# Designing a minibinder against a Knr4/Smi1-like protein

The target is a Knr4/Smi1-like domain-containing protein from Gammaproteobacteria, and the binder is a 63-residue minibinder with three helices.

Target sequence: MNKLIEKLKNTDALIRPVTEETINQAEKALNISFSNEYKSYLSTCGVISLESTEIYGLGVKNTSYLSLYKILPEMRDEANFPASSVPISDIGDGHFYLYDNHAKTILIWASPNGGVVKEIKSNLEEFLISLLFG

Starting binder: MSLERRAEIKKLAQAQVEGYQRAGETDPDEIARRVRAWAAAEGYSPAEVEVVEFIIDYFLGVN

In silico complex, binder last:
Amino acid sequence: MNKLIEKLKNTDALIRPVTEETINQAEKALNISFSNEYKSYLSTCGVISLESTEIYGLGVKNTSYLSLYKILPEMRDEANFPASSVPISDIGDGHFYLYDNHAKTILIWASPNGGVVKEIKSNLEEFLISLLFG
Amino acid sequence: MSLERRAEIKKLAQAQVEGYQRAGETDPDEIARRVRAWAAAEGYSPAEVEVVEFIIDYFLGVN
């Protein structure tokens, strides 16, 4: 996440990096295995809030609307939510960007009942830079 | 709630926190109480209050 962090340093972005222990606890509590790339996002950023762009994660209160502990269980209640995926960002109109930790790709999820409607072949860092600075 | 509205609320809530700090209030629990009172007086919806609570947590660390 070095390029992302360097770009964020020149902004008023709000971030809350977390420890490896916090990441491991979240994997257990949320019953998910994070990719190395997603763990790098969590350990370097945690969450990102920059103007209108908000990226879910850890490092905030578990009840925060940006916390995986809140949003991930809510999304999993929908049919066919991918078991290895976490939400990245709310697009609007019931659509979300997801990161799939197994496939290591970006998905577009259409809530409710639309399921995964698109795959974007991108790594996480390049995708986040595109969302935040694009 | 629109993404633009969410961004506006974050800026306004941060300005409230900073305003109380500039006025000499050093107790983070008291600042949080005043920011929450401000949000209530503005008539913010529950979803808007969640955005304010994020700012309170981020800058003050109070629960």
């Amino acid at each position: 996440m070095n390029k992302l962090i360097e770009k964020l340093k020149n902004t008023d972005a709000l971030i809350r990096p977390v420890t490896e222990e916090t990441i491991n606890q979240a994997e257990k509590a949320l019953n998910i295995s994070f990719s190395n790339e997603y763990k790098s996002y969590l350990s370097t950023c945690g969450v990102i809030s920059l103007e209108s762009t908000e990226i879910y994660g850890l490092g905030v209160k578990n009840t925060s609307y940006l916390s995986l502990y809140k949003i991930l269980p809510e999304m999993r209640d929908e049919a066919n939510f991918p078991a290895s995926s976490v939400p990245i960002s709310d697009i609007g109109d019931g659509h979300f960007y997801l990161y799939d930790n197994h496939a290591k790709t970006i998905l577009i999820w259409a809530s409710p009942n639309g399921g995964v409607v698109k795959e974007i072949k991108s790594n996480l860092e390049e995708f986040l830079i595109s969302l935040l600075f694009g | 709630m629109s993404l633009e509205r969410r961004a506006e609320i974050k800026k306004l809530a941060q300005a409230q926190v900073e305003g109380y700090q500039r006025a000499g209030e050093t107790d983070p629990d008291e600042i949080a109480r005043r920011v929450r009172a401000w949000a209530a007086a503005e008539g913010y919806s529950p979803a808007e209050v969640e955005v304010v609570e994020f700012i309170i947590d981020y800058f003050l660390g109070v629960n």

The site on the target spans strand residues (S49, E54, D90, I91), the helix residue K70 and several loops, which carry L14 to R16, E51, S52 and most of V60 to L66.

All structures and outcomes here are computed predictions, and none has been tested experimentally. Each mutant is made from, and compared with, the best design so far, which I call the working design.

## 1. F54Y

Binder F54, in helix 3, sits among target L14, S49, V60, Y65 and L66. The F54Y variant is predicted to bind the target far worse, so it is dropped. It has no reliable modelled pose. Possibly this largely hydrophobic pocket cannot satisfy an added hydroxyl with the present binder residues around it.

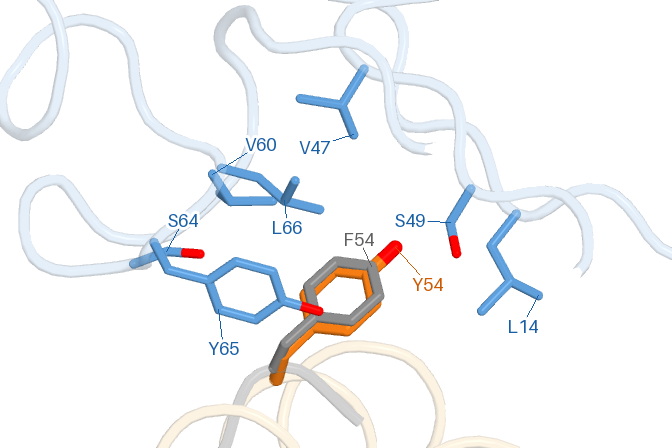
F54Y, with the old side chain in gray, the new one in orange and target residues, including L14, S49, V60 and Y65, in blue. These views use one predicted model apiece and draw its polar contacts as dashes; a bond that most other predictions lack is treated as absent in the text.

## 2. K10M

Binder K10, in helix 1, forms a salt bridge with target E54 and hydrogen bonds to S49 and the E51 backbone. With K10M applied, predicted binding is greatly reduced, and lysine stays. The mutant cannot be placed with confidence. Methionine has similar reach but neither charge nor donor groups, which probably costs it those interactions.

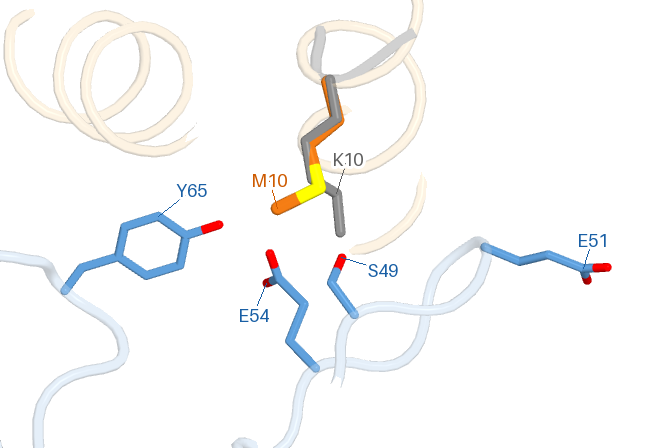
K10M beside target S49, E51, E54 and Y65.

## 3. S2T

Binder S2, in the N-terminal loop, has no lasting contact with the target. Once S2T is introduced, the binder is expected to be neither tighter nor weaker, and the change is not kept. Threonine makes no steady contact either, which likely explains the indifference.

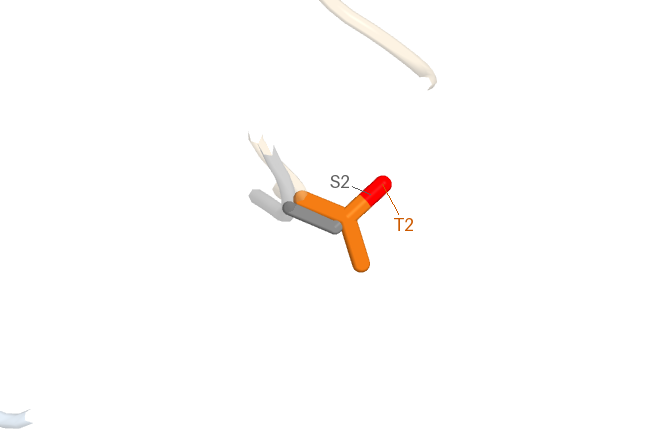
S2T, with no target residue near enough to draw.

## 4. E50K

Binder E50, in helix 3, forms a salt bridge with target K70. The E50K variant is predicted to bind worse and is set aside. No dependable pose emerges, but a positive charge facing K70 could turn attraction into repulsion.

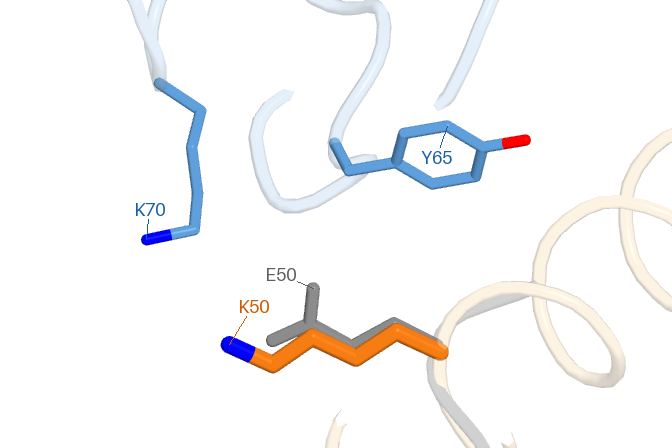
E50K near target Y65 and K70.

## 5. D29K

Binder D29, in helix 2, does not steadily engage the target. With D29K applied, modelled binding is roughly maintained, and the working design is unchanged. Lysine also finds no partner, so this charge reversal is probably too remote to matter.

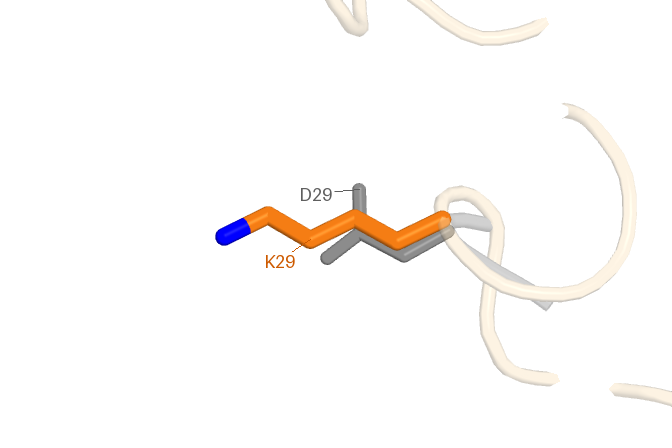
D29K, with no target residue within drawing range.

## 6. K10Y

This change replaces the binder lysine that links target S49, E51 and E54. Once K10Y is introduced, the binder is predicted to become much weaker, so K10 remains. The pose is uncertain. A neutral, rigid ring presumably cannot reproduce lysine's pairing with the E54 carboxylate.

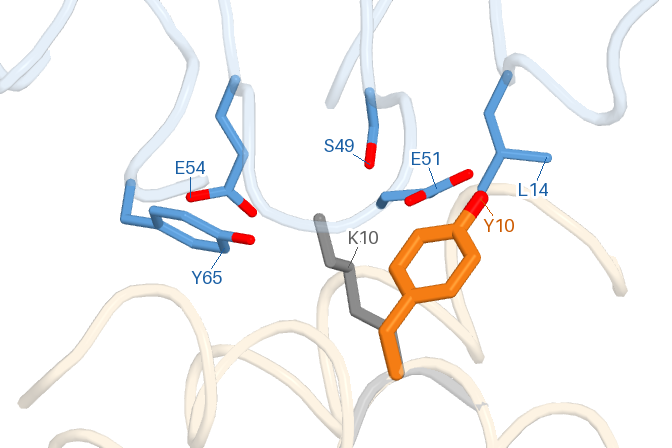
K10Y laid onto the earlier design's pose, with target L14, S49, E51, E54 and Y65.

## 7. R6Y

Binder R6, in helix 1, lies against target E54 and Y65 and forms a salt bridge with the former. The R6Y variant is predicted to bind far worse and is discarded. There is no trustworthy pose to inspect, but losing a positive charge beside target E54 is a plausible cause.

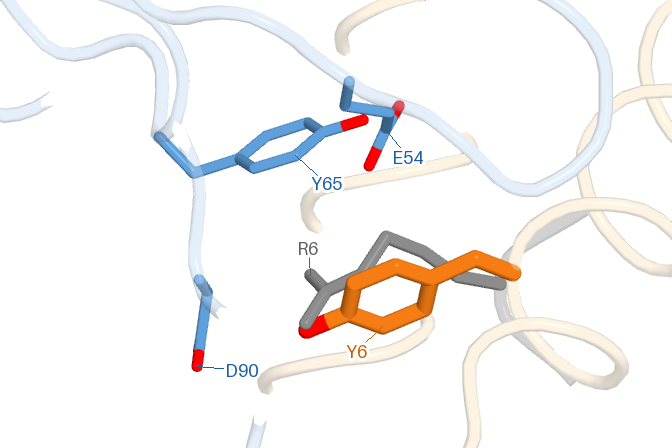
R6Y with target E54, Y65 and D90.

## 8. L3K

Binder L3, early in helix 1, only grazes target S52, D90 and I91. With L3K applied, predicted binding is enhanced, and this becomes the working design. K3 rests against S52 and hydrogen bonds to the D90 backbone, although binder K10 loses its bond to the target E51 backbone. A flexible, positive side chain probably suits this polar, acidic edge better than leucine.

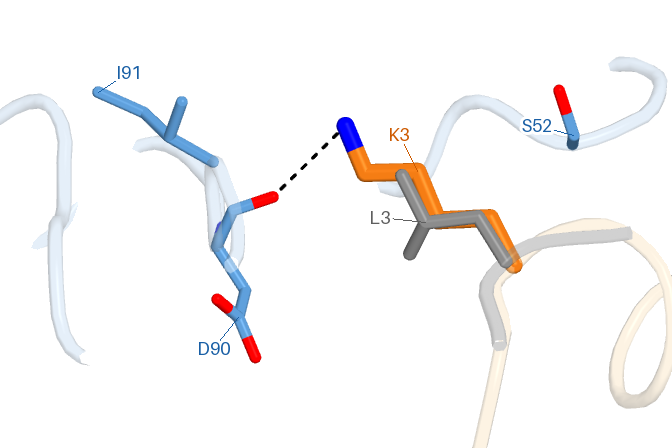
L3K next to target S52, D90 and I91.

## 9. K10L

Binder K10 still has its hydrogen bond to target S49 and its salt bridge with E54. Once K10L is introduced, the binder is expected to become far weaker, and the change is rejected. No convincing pose is found. Like methionine and tyrosine, leucine removes the charge, which suggests a shared cause.

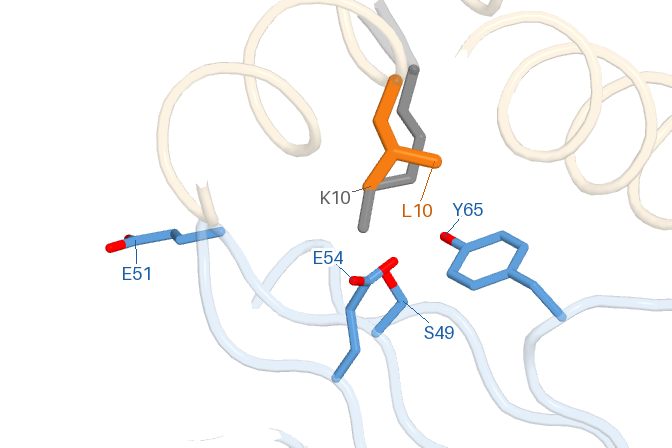
K10L among target S49, E51, E54 and Y65.

## 10. K10R+F54Y

Binder K10 engages target S49 and E54, while binder F54 occupies the pocket of target L14, S49, V60, Y65 and L66. The K10R+F54Y variant is predicted to bind better, and both changes are carried forward.

R10 keeps the salt bridge, lies along S49 and E54, and restores the bond to the E51 backbone. Binder Y54 retains the pocket contacts and adds a hydrogen bond to S49. Elsewhere, binder K11 gains a salt bridge with target E51, while binder Y58 loses its packing against I15 and a backbone hydrogen bond to R16.

F54Y alone fares very badly in the starting design, so context matters. Both new residues touch target S49, and arginine may help accommodate the hydroxyl there. However, K10R is never tested alone and K3 is now present too, so neither change can take the credit.

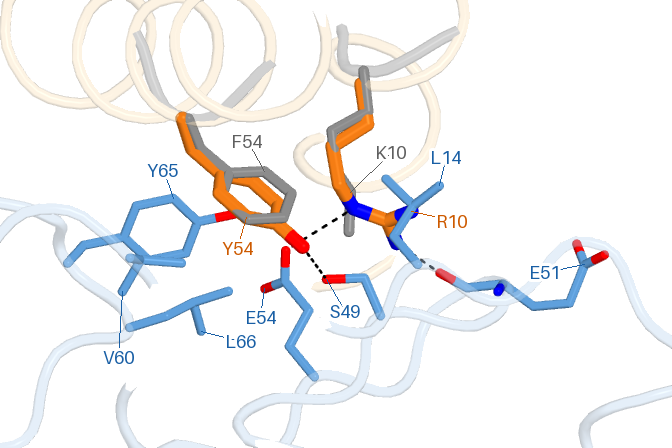
K10R+F54Y with target L14, S49, E51, E54, V60, Y65 and L66.

## 11. K3L

Binder K3, which now simply rests against target S52, reverts to leucine. With K3L applied, computed binding is reduced, so lysine stays. Leucine again only brushes S52, D90 and I91, and binder Y58's recovered backbone bond to target R16 does not compensate. The preference for lysine thus holds in two backgrounds.

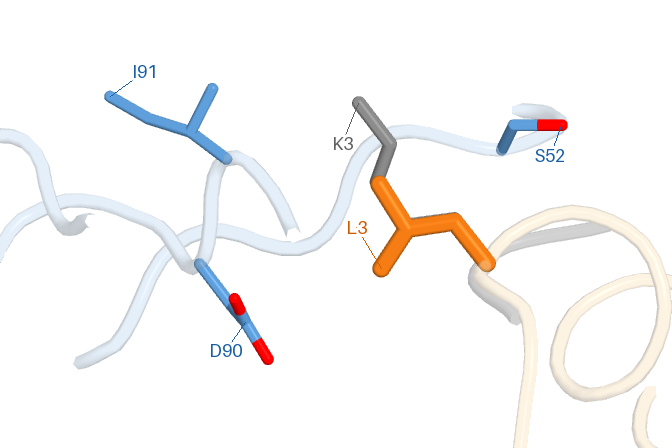
K3L beside target S52, D90 and I91.

## 12. K3W+N63Y

Binder K3 touches target S52, and the binder's C-terminal N63 touches target K61. Once K3W+N63Y is introduced, the binder is predicted to become much weaker, and neither change is kept.

W3 covers target S52, D90, I91 and G92 and hydrogen bonds to the D90 backbone, while Y63 still meets K61. Binder A7 and Y58 also gain contacts, but binder R36 comes near the like-charged K61. The mostly richer contacts do not explain so large a loss, and the two changes cannot be separated here.

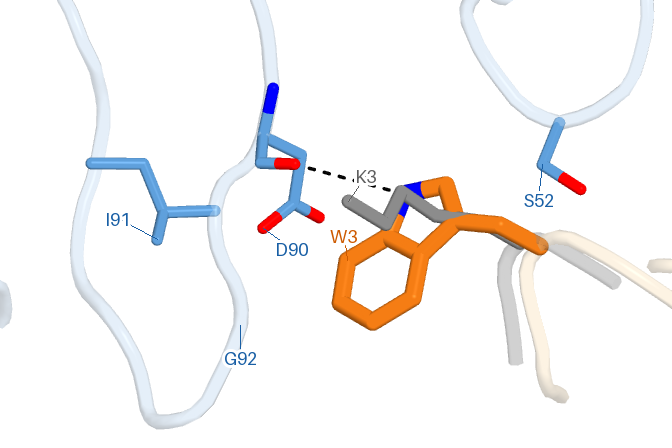
K3W against target S52, D90, I91 and G92.

## 13. A7F+R10I

Binder A7, in helix 1, lightly touches target E51 and S52, while R10 engages S49, E51 and E54. The A7F+R10I variant is predicted to bind far worse and is dropped.

F7 presses against E51 and S52, but I10 hardly reaches target E54 and Y65. Binder R6 stops packing against E54 and K11 loses its salt bridge, although K3 gains contacts with target D90 and I91. Losing the charge at position 10 fits the earlier results, but phenylalanine may contribute.

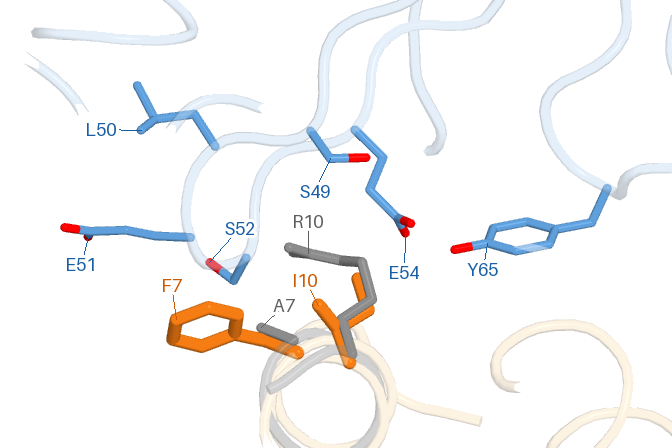
A7F+R10I with target S49, E51, S52, E54 and Y65.

## 14. Y54H

Binder Y54 contacts target L14, V60, Y65 and L66 and hydrogen bonds to S49. With Y54H applied, predicted binding is sharply reduced, so tyrosine remains. Histidine bonds to target S64 but loses L14 and S49. Binder R6 also loses its packing against target E54, while Y58 gains bonds to R16. The smaller, more polar ring probably cannot span the pocket.

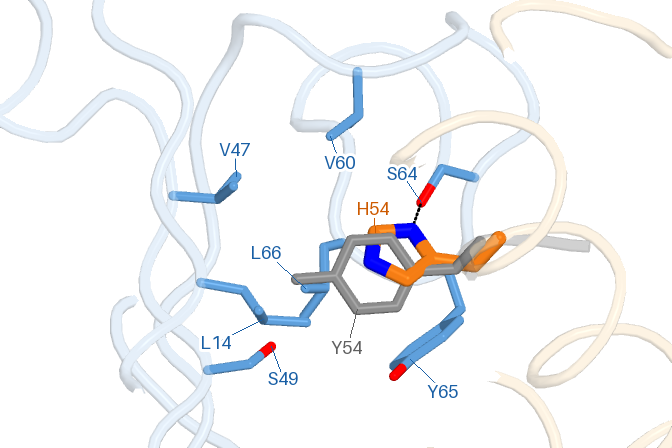
Y54H among target L14, S49, V60, S64, Y65 and L66.

## 15. E50N

Binder E50 still pairs with target K70. Once E50N is introduced, the binder is predicted to become tighter, and this is the new working design. N50 gives up the salt bridge, hydrogen bonds to the backbone of target T63 and Y65, and nestles against S64 and Y65. Binder K3 also gains a bond to the target I91 backbone.

A neutral amide seems well matched to this loop's backbone. Since the salt bridge is dispensable, E50K more likely suffers from what lysine brings than from what it removes.

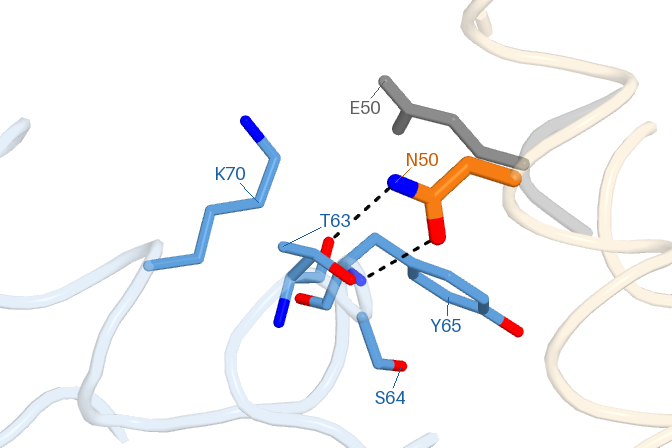
E50N alongside target T63, S64, Y65 and K70.

## 16. E4R+Y58L

Binder E4, in helix 1, skims target S52. Binder Y58, in helix 3, lies against target L14 and R16 and hydrogen bonds to the I15 backbone. The E4R+Y58L variant is predicted to bind worse and is not adopted.

R4 remains peripheral, and L58 keeps only L14. Binder Y54 loses its own L14 contact, although binder D57 gains hydrogen bonds to target R16 and K61. The contacts point toward the loss of tyrosine's reach and hydroxyl, but E4R cannot be excluded.

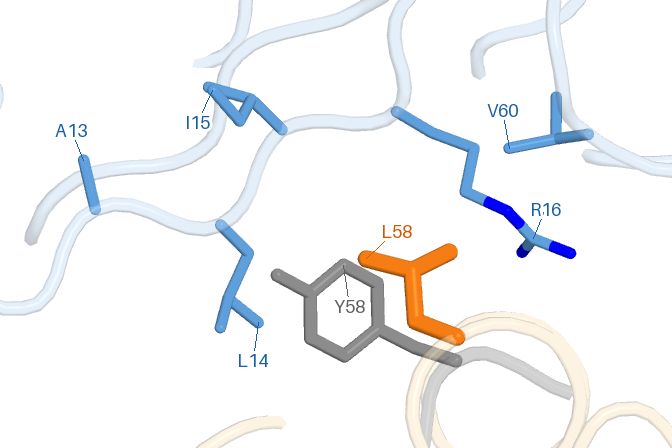
Y58L near target A13, L14, I15, R16 and V60.

## 17. K3F

Binder K3 now hydrogen bonds to the target I91 backbone. With K3F applied, modelled binding is greatly reduced, and lysine is retained. F3 spreads over target S52, D90, I91 and G92 without that bond. Binder R6 loses a salt bridge with D90, A7 shifts from S52 to E51, and N50 loses its bond to target T63. A bulky ring here may nudge the whole binder out of position, which could also apply to K3W.

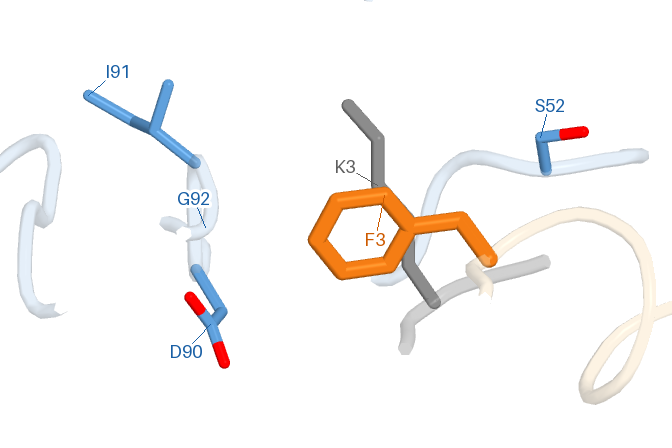
K3F against target S52, D90, I91 and G92.

## What this target wants from a binder

The best design is L3K+K10R+E50N+F54Y. It is predicted to bind far better than the start, and its interface is modelled with confidence.

Final binder: MSKERRAEIRKLAQAQVEGYQRAGETDPDEIARRVRAWAAAEGYSPAEVNVVEYIIDYFLGVN

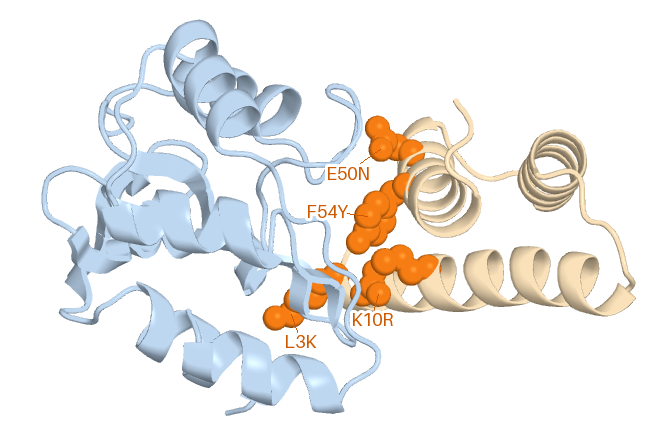
The final complex, with the target in pale blue, the binder in pale orange and the side chains that differ from the start as orange spheres.

On binder helix 1, the predictions favor long, positive side chains. R6 and R10 both pair with target E54, R6 also reaches D90, and K3 bonds to the nearby backbone.

On helix 3, they favor a large aromatic at binder position 54, spanning the pocket from target L14 to Y65, with tyrosine succeeding only in designs that also carry R10 and K3. Asparagine at position 50 suits the backbone of the target's T63 to Y65 loop. Binder Y58, over target L14 to R16, looks worth keeping, though that evidence comes from a double mutant. The changes tried at binder positions 2 and 29 make little difference.

The predictions argue against uncharged replacements at binder positions 6 and 10, hydrophobic residues and especially aromatics at 3, lysine at 50, and histidine at 54.